# Fitting a nanobody to the helices of a cellobiose-specific IIA component

How do you grip a surface that is greasy and polar at once? The target is the PTS system cellobiose-specific IIA component from Spiroplasma, and its helices set flexible methionines among serines, glutamines and charged side chains. A binder has to cover the oily patches without burying polar groups that lack a partner.

The target sequence: MNKEKLEEISMGLISNSGMAKSSAMMAIQAAKEKKWSEADQLIKEAQESLATAGQIHMEVIAEEAKGNPINFSPLYMHSEDQMITAQLAVEMAVEIIYLHKNK

The starting nanobody: QVQLVESGGGLVQPGRSLRLSCAASGYIFSVVNMAWYRQAPGKQRELVASIFDDGWTYYADSVKGRFTISRDNGKNTVYLQMNSLKPEDTAVYYCNVNHNDYWGQGTQVTVSS

Structure prediction before any mutation:
Amino acid sequence: MNKEKLEEISMGLISNSGMAKSSAMMAIQAAKEKKWSEADQLIKEAQESLATAGQIHMEVIAEEAKGNPINFSPLYMHSEDQMITAQLAVEMAVEIIYLHKNK
Amino acid sequence: QVQLVESGGGLVQPGRSLRLSCAASGYIFSVVNMAWYRQAPGKQRELVASIFDDGWTYYADSVKGRFTISRDNGKNTVYLQMNSLKPEDTAVYYCNVNHNDYWGQGTQVTVSS
């Protein structure tokens, strides 16, 4: 995988992970205001962004499986950190919203 | 409403400095990644620098050692300190959130004798 492609992948991971985390945090805010429909829609958008990030990430996994490992890239490593932390943020947001709905 | 407002551009001589600012609204600023991009006439927009929500920074090779990105979460603002400016740095500079496809008007930087 060339450097330009890996940078493109890294930006796609960061963009979709950032959108997911932002939507999840906004969903929590909506739930605090009892805007349940808005909170649910924001979680759905967050989950869609995570799904897109996962699809992009699979391109790297597929290249590794073909014996084409990526070169060392701190940007790519940080993009994976962004994806994993965004996934946790969405999972936690779902639980926090559940608690607000079931008080 | 989301809004990005870039400022601080101008016409300067090579070797001089500029400091760009970008005010971002409509976001929970502390959880977003911020970036500066630039676009010269007839060229594609290119990444200049990023600063992540945890403070980690990334720079394009062409600007390393000359440019510094920073953020002030209390003011919802990201900065780009541009030192040792070259004619090749001439472009419209845009701030950006989460490397997404939303763009403000940008601020023009022109480096010329």
């Amino acid at each position: 995988m060339n450097k330009e492609k890996l940078e493109e992948i890294s930006m796609g991971l960061i963009s979709n992970s950032g959108m997911a985390k932002s939507s999840a945090m906004m969903a929590i805010q909506a739930a605090k205001e009892k805007k349940w429909s808005e909170a649910d829609q924001l979680i759905k958008e967050a989950q869609e962004s995570l799904a897109t990030a996962g699809q992009i990430h699979m391109e790297v996994i597929a290249e590794e499986a073909k014996g084409n490992p990526i070169n060392f890239s701190p940007l790519y490593m940080h993009s994976e950190d962004q994806m994993i932390t965004a996934q946790l943020a969405v999972e936690m947001a779902v639980e926090i919203i559940y608690l607000h709905k079931n008080k | 409403q989301v809004q990005l407002v870039e400022s601080g551009g101008g016409l300067v001589q090579p070797g001089r400095s500029l400091r760009l600012s970008c005010a971002a609204s409509g976001y929970i600023f502390s959880v977003v990644n911020m970036a500066w991009y630039r676009q010269a006439p007839g060229k594609q927009r290119e990444l200049v620098a990023s600063i992540f929500d945890d403070g980690w920074t990334y720079y394009a090779d062409s600007v390393k050692g000359r440019f510094t990105i920073s953020r002030d979460n209390g003011k919802n603002t990201v900065y780009l300190q541009m030192n040792s400016l070259k004619p090749e740095d001439t472009a419209v500079y845009y701030c950006n959130v989460n490397h997404n496809d939303y763009w403000g008007q940008g601020t023009q930087v022109t480096v010329s004798s």

All structures and binding outcomes here are computed, not measured. Residues are numbered sequentially along each chain, without an antibody numbering scheme. Each round alters the parent sequence, meaning the best design so far.

## Around the target's Gln82, Leu75 and Ser15

The binder's Asn33, in CDR1, hydrogen-bonds to the target's Gln82. Is N33F likely to harm binding? Yes, and severely: no reliable complex is predicted. Phenylalanine cannot make that bond, and its ring may crowd the site.

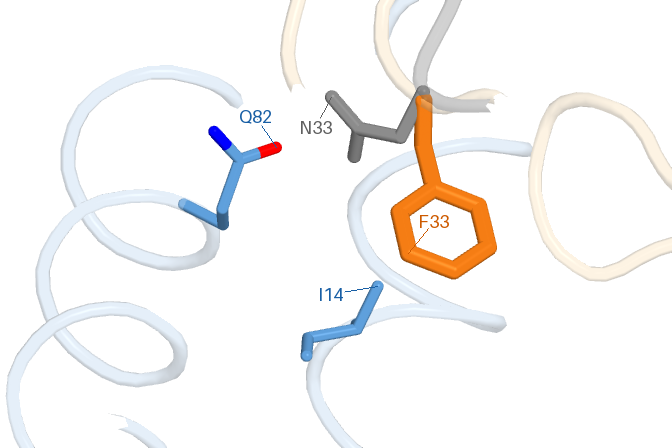
N33F near the target's Ile14 and Gln82, with the old side chain gray, the new one orange and target residues blue. Here and below, any dashes link polar atoms that lie close in one sampled model; the discussion ignores those that don't recur across predictions.

In CDR2, Trp56 rests on the target's Pro74, Leu75 and His78. Is W56L beneficial, detrimental or neutral? It is predicted to be very detrimental, leaving the binder without a dependable placement. Leucine is hydrophobic too, but probably lacks the flat face needed to span this patch.

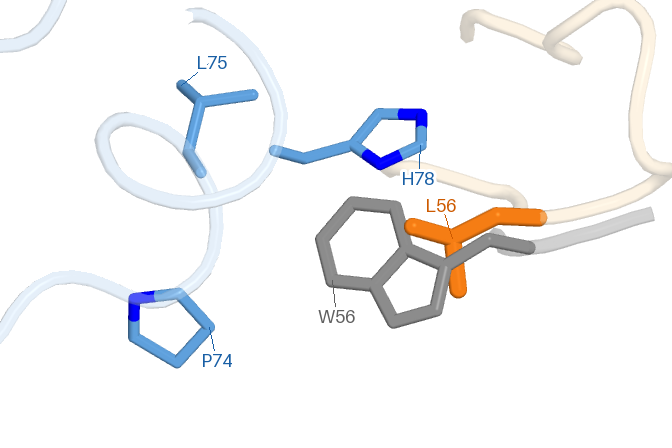
W56L beside the target's Pro74, Leu75 and His78.

Asn98, in CDR3, touches the target's Gly18 and hydrogen-bonds to its backbone. Is the binder weaker or stronger with N98S? Stronger, by prediction, so this becomes the parent sequence. Ser98 sits against the target's Ser15 with a backbone hydrogen bond, while CDR1 gains backbone bonds to the target's Lys21 and Ser22. The smaller side chain may let the loops settle closer.

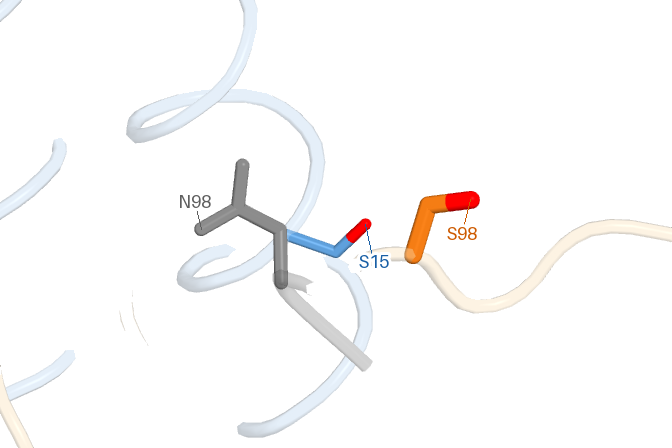
N98S next to the target's Ser15.

Asp53, in CDR2, forms a salt bridge with the target's Lys21 and a hydrogen bond with its Gln82. What should we expect from D53L? A large predicted loss of binding, with no convincing docked arrangement. Leucine is similar in size but can make neither interaction, which likely explains the result.

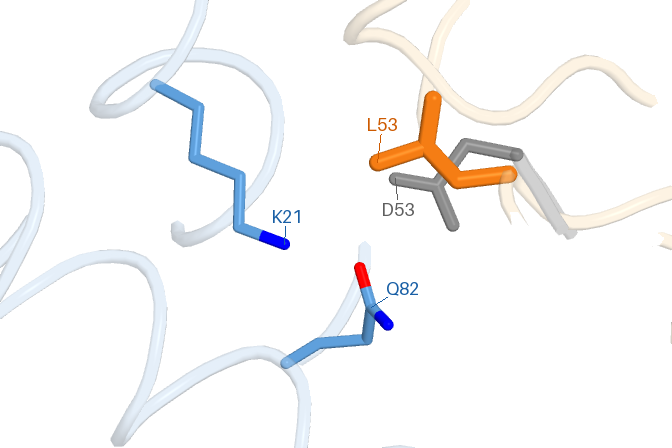
D53L with the target's Lys21 and Gln82.

## The methionine patch and the flanks

In CDR1, Tyr27 grazes the target's Met19, Ser22 and Met26, and Ile28 leans on Ser22, Met25 and Met26. Trp56 still covers the target's Pro74 patch. Do Y27M, I28W and W56F together compromise binding? No, they strengthen predicted binding, and all three carry forward. Trp28 extends to the target's Gln29, Phe56 keeps the same partners, and Met27 stays peripheral. Broader coverage by Trp28 is plausible, but the credit cannot be divided.

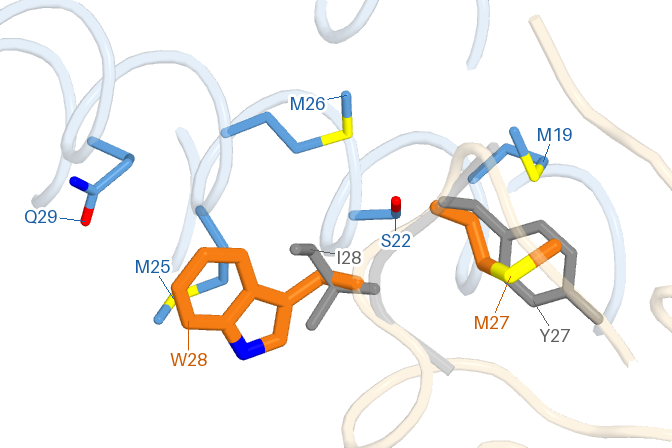
I28W and Y27M along the target's Met19, Ser22, Met25, Met26 and Gln29.

Tyr58, in CDR2, hydrogen-bonds to the target's Glu7 and lies against both it and Leu75. Does Y58Q bind more tightly than the parent sequence? No, far less tightly in the prediction. Gln58 still meets Leu75 but loses Glu7, suggesting that polarity is not enough without tyrosine's reach and rigidity.

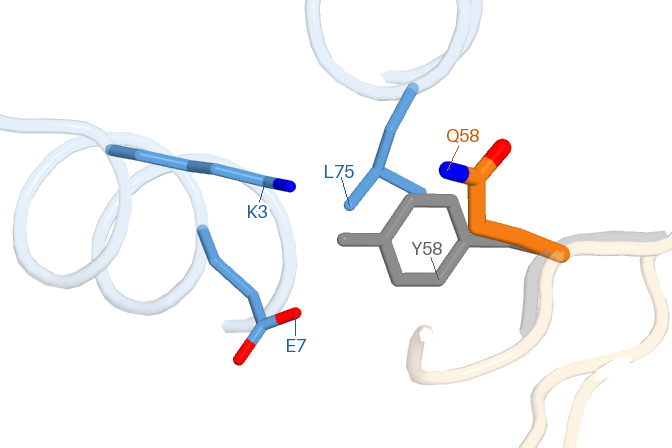
Y58Q near the target's Lys3, Glu7 and Leu75.

His99, in CDR3, contacts the target's Met11. Is H99G likely to be harmful? No, it is likely neutral, and the parent sequence stands. Gly99 only brushes the target's Ser15, so the histidine's contact seems to contribute little.

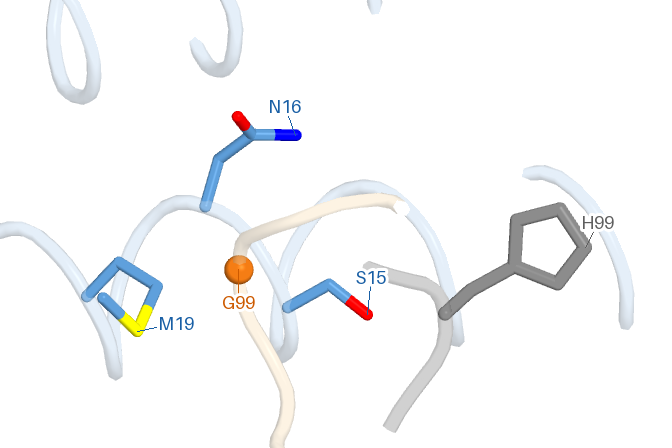
H99G near the target's Ser15, Asn16 and Met19.

Phe56 now lies across the target's Pro74, Leu75 and His78. Does F56Y count as beneficial, detrimental or neutral? The prediction is neutral, so phenylalanine stays. Tyr56 keeps those contacts and adds a hydrogen bond to the Leu75 backbone. The ring seems to do the work, with the new bond perhaps only replacing one to water.

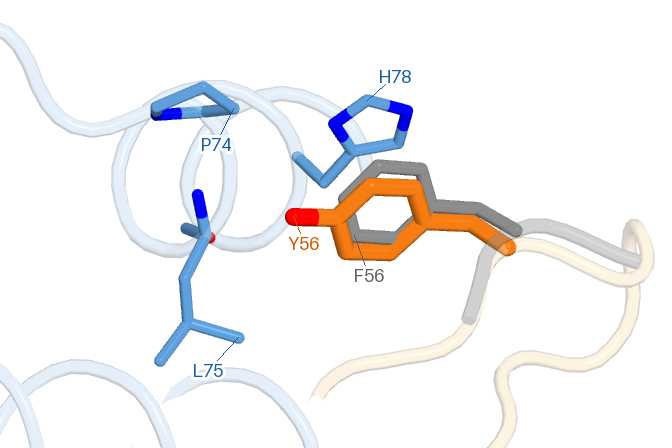
F56Y against the target's Pro74, Leu75 and His78.

## Along the central helix

Val31, in CDR1, nestles against the target's Lys21, Ser22 and Met25, with a backbone hydrogen bond to Lys21. Asn33 contacts the target's Ile14 and Gln82, and Phe56 covers its usual patch. Weaker or stronger with V31R, N33F and F56L? Predicted binding is much weaker, and no trustworthy complex emerges. Phe33 and Leu56 were each damaging alone earlier, so this says little about arginine.

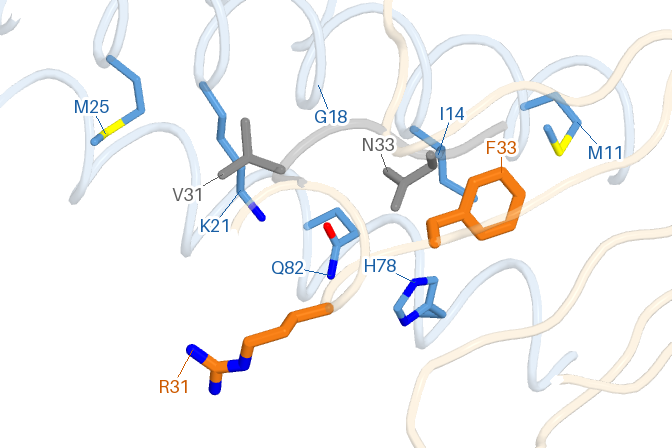
N33F and V31R near the target's Ile14, Lys21, Met25 and Gln82.

What is the expected effect of V31Y alone, at that same spot on the helix? It is expected to diminish binding. Tyr31 still touches the target's Lys21 and Met25, but loses Ser22 and the backbone bond. The larger ring may hold the loop away.

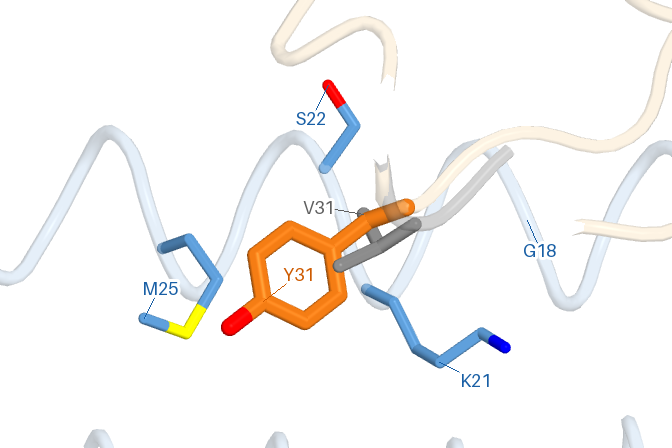
V31Y beside the target's Gly18, Lys21, Ser22 and Met25.

Ser98 tucks against the target's Ile14 and Ser15. Does S98D compromise binding? Yes, heavily, according to the prediction. Asp98 makes backbone hydrogen bonds with Ser15 and touches the target's Gly18, but Trp28 loses its packing against the target's Ser22 and Met26. A larger, charged group in this snug spot may shift the whole binder.

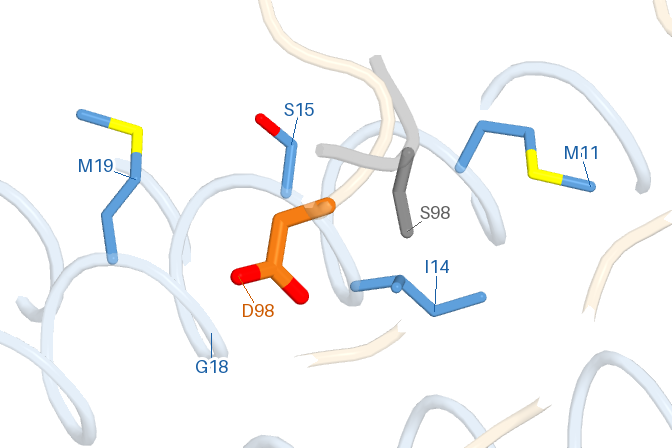
S98D among the target's Met11, Ile14, Ser15, Gly18 and Met19.

Met27 skims the target's Ser22 and Met26, Trp28 spans Ser22 to Gln29, and CDR3's Asn100 has a backbone hydrogen bond to the target's Ser15. Do M27Y, W28I and N100T give a tighter binder? No, a much looser one is predicted. Tyr27 remains marginal, Ile28 falls short of Gln29, and Thr100 loses the Ser15 bond. This fits a role for Trp28, though the three effects are entangled.

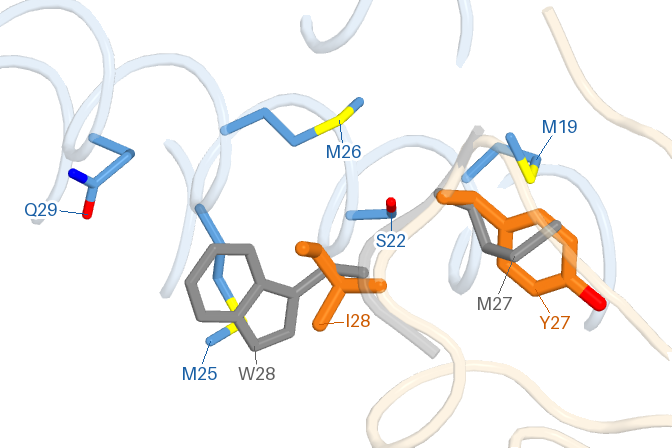
W28I and M27Y along the target's Met19, Ser22, Met25, Met26 and Gln29.

## CDR2 and the neighbouring loops

Tyr58 bridges the target's Glu7 and Leu75. Is Y58L likely to hurt? Yes, the predicted loss is large. Leu58 keeps only Leu75, and the hydrogen bonds from Val31 and Asn33 to the target disappear. Neither leucine nor glutamine engages Glu7, so that link probably helps to orient the binder.

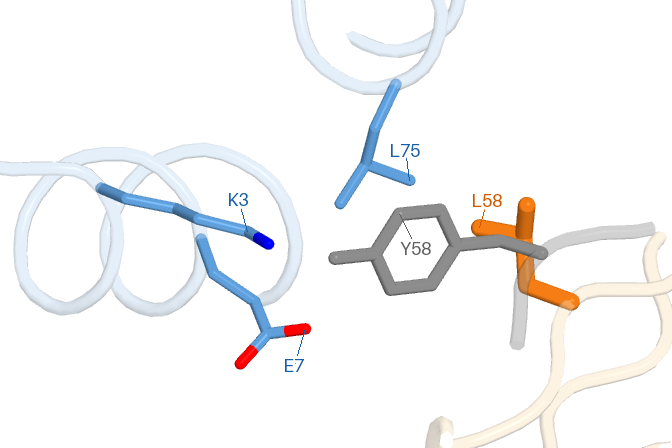
Y58L near the target's Lys3, Glu7 and Leu75.

Phe52, in CDR2, contacts the target's Ile14, Leu75, His78 and Gln82. Asn33 shares Ile14 and Gln82 with it, while Phe56 shares Leu75 and His78. Is the combination of N33W, F52I and F56Y beneficial, detrimental or neutral? Strongly detrimental in the prediction, with no credible docking. Tyr56 was tolerated alone, so suspicion falls on the bulky Trp33, although Ile52 cannot be cleared.

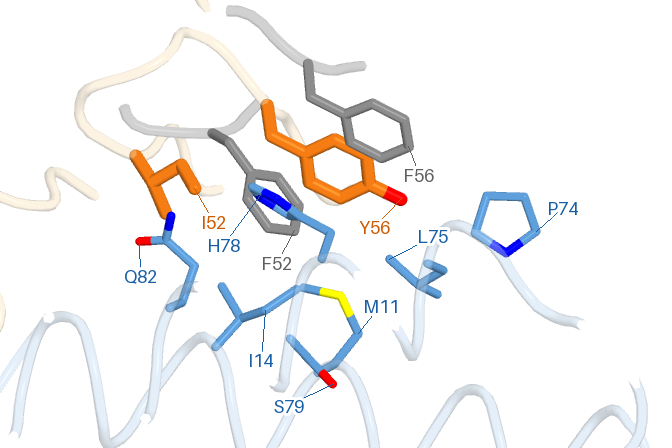
F52I and F56Y near the target's Ile14, Pro74, Leu75, His78 and Gln82.

In CDR3, Val97 touches the target's Met19, Ser98 meets Ile14 and Ser15, and both Val97 and Asn100 make backbone hydrogen bonds to Ser15. Weaker or stronger with V97S, S98K and N100G? The prediction is weaker. Ser97 has no stable contact, Lys98 reaches the target's Met11, Gly100 still bonds to Ser15, and His99 moves toward the target's Met19 and Ser22. The loop appears to rearrange, and no single substitution can be blamed.

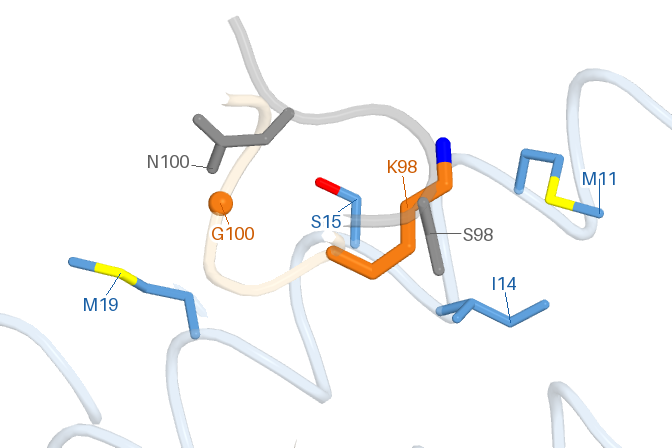
S98K and N100G near the target's Met11, Ile14, Ser15 and Met19.

What effect should F52L have, given that Phe52 touches the target's Ile14, Leu75, His78 and Gln82? It is expected to enhance binding, and it joins the parent sequence. Leu52 retains only Ile14 and His78, so the contacts do not explain the gain. A smaller hydrophobic side chain may simply fit more comfortably.

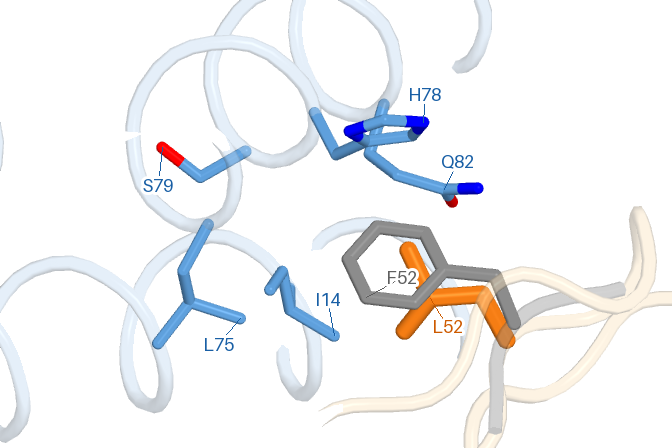
F52L among the target's Ile14, Leu75, His78, Ser79 and Gln82.

Gly26, in CDR1, scarcely meets the target's Met26. Asn33 now hydrogen-bonds to both the target's Gln82 and its Ile14 backbone, and Phe56 remains on the Pro74 patch. Do G26H, N33Y and F56L compromise binding? Yes, predicted binding drops sharply, with no reliable complex. An aromatic at 33 and leucine at 56 repeat earlier trouble, obscuring any effect of His26.

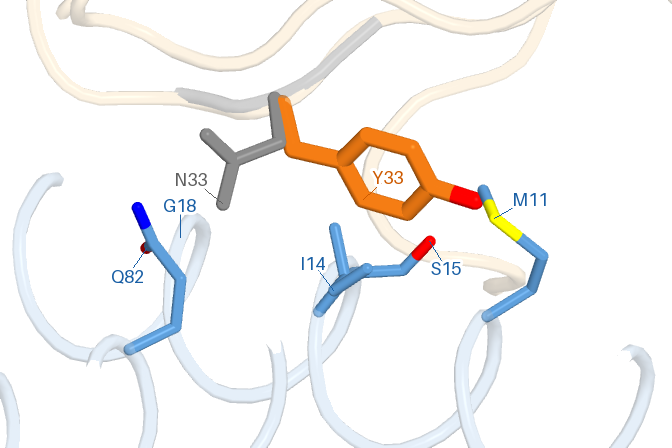
N33Y near the target's Met11, Ile14, Ser15, Gly18 and Gln82.

## What this surface wants

The best design carries Y27M, I28W, F52L, W56F and N98S. It is predicted to bind far better than the starting nanobody, with a confidently modelled interface.

Its sequence: QVQLVESGGGLVQPGRSLRLSCAASGMWFSVVNMAWYRQAPGKQRELVASILDDGFTYYADSVKGRFTISRDNGKNTVYLQMNSLKPEDTAVYYCNVSHNDYWGQGTQVTVSS

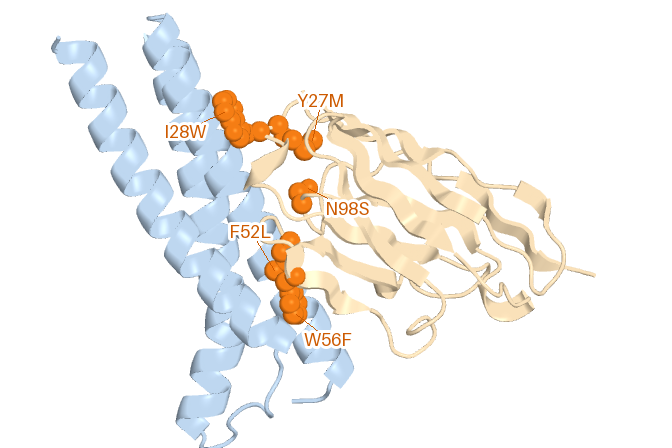
The final complex, with the target pale blue, the binder pale orange and side chains that differ from the start as orange spheres.

The predictions favor keeping three polar anchors on the binder: Asn33 for the target's Gln82, Asp53 for Lys21 and Gln82, and Tyr58 for Glu7. They favor an aromatic ring at 56, over the target's Pro74, Leu75 and His78. Trp28 on the target's Met25 and Met26 also looks useful, though it was never tested alone.

Close to the helices, compact side chains fare best: valine at 31, leucine at 52 and uncharged serine at 98. Position 99 seems forgiving. The predictions argue against bulky rings at 31 and 33, leucine at 53 or 56, aspartate at 98, and replacements at 58 that lose the target's Glu7.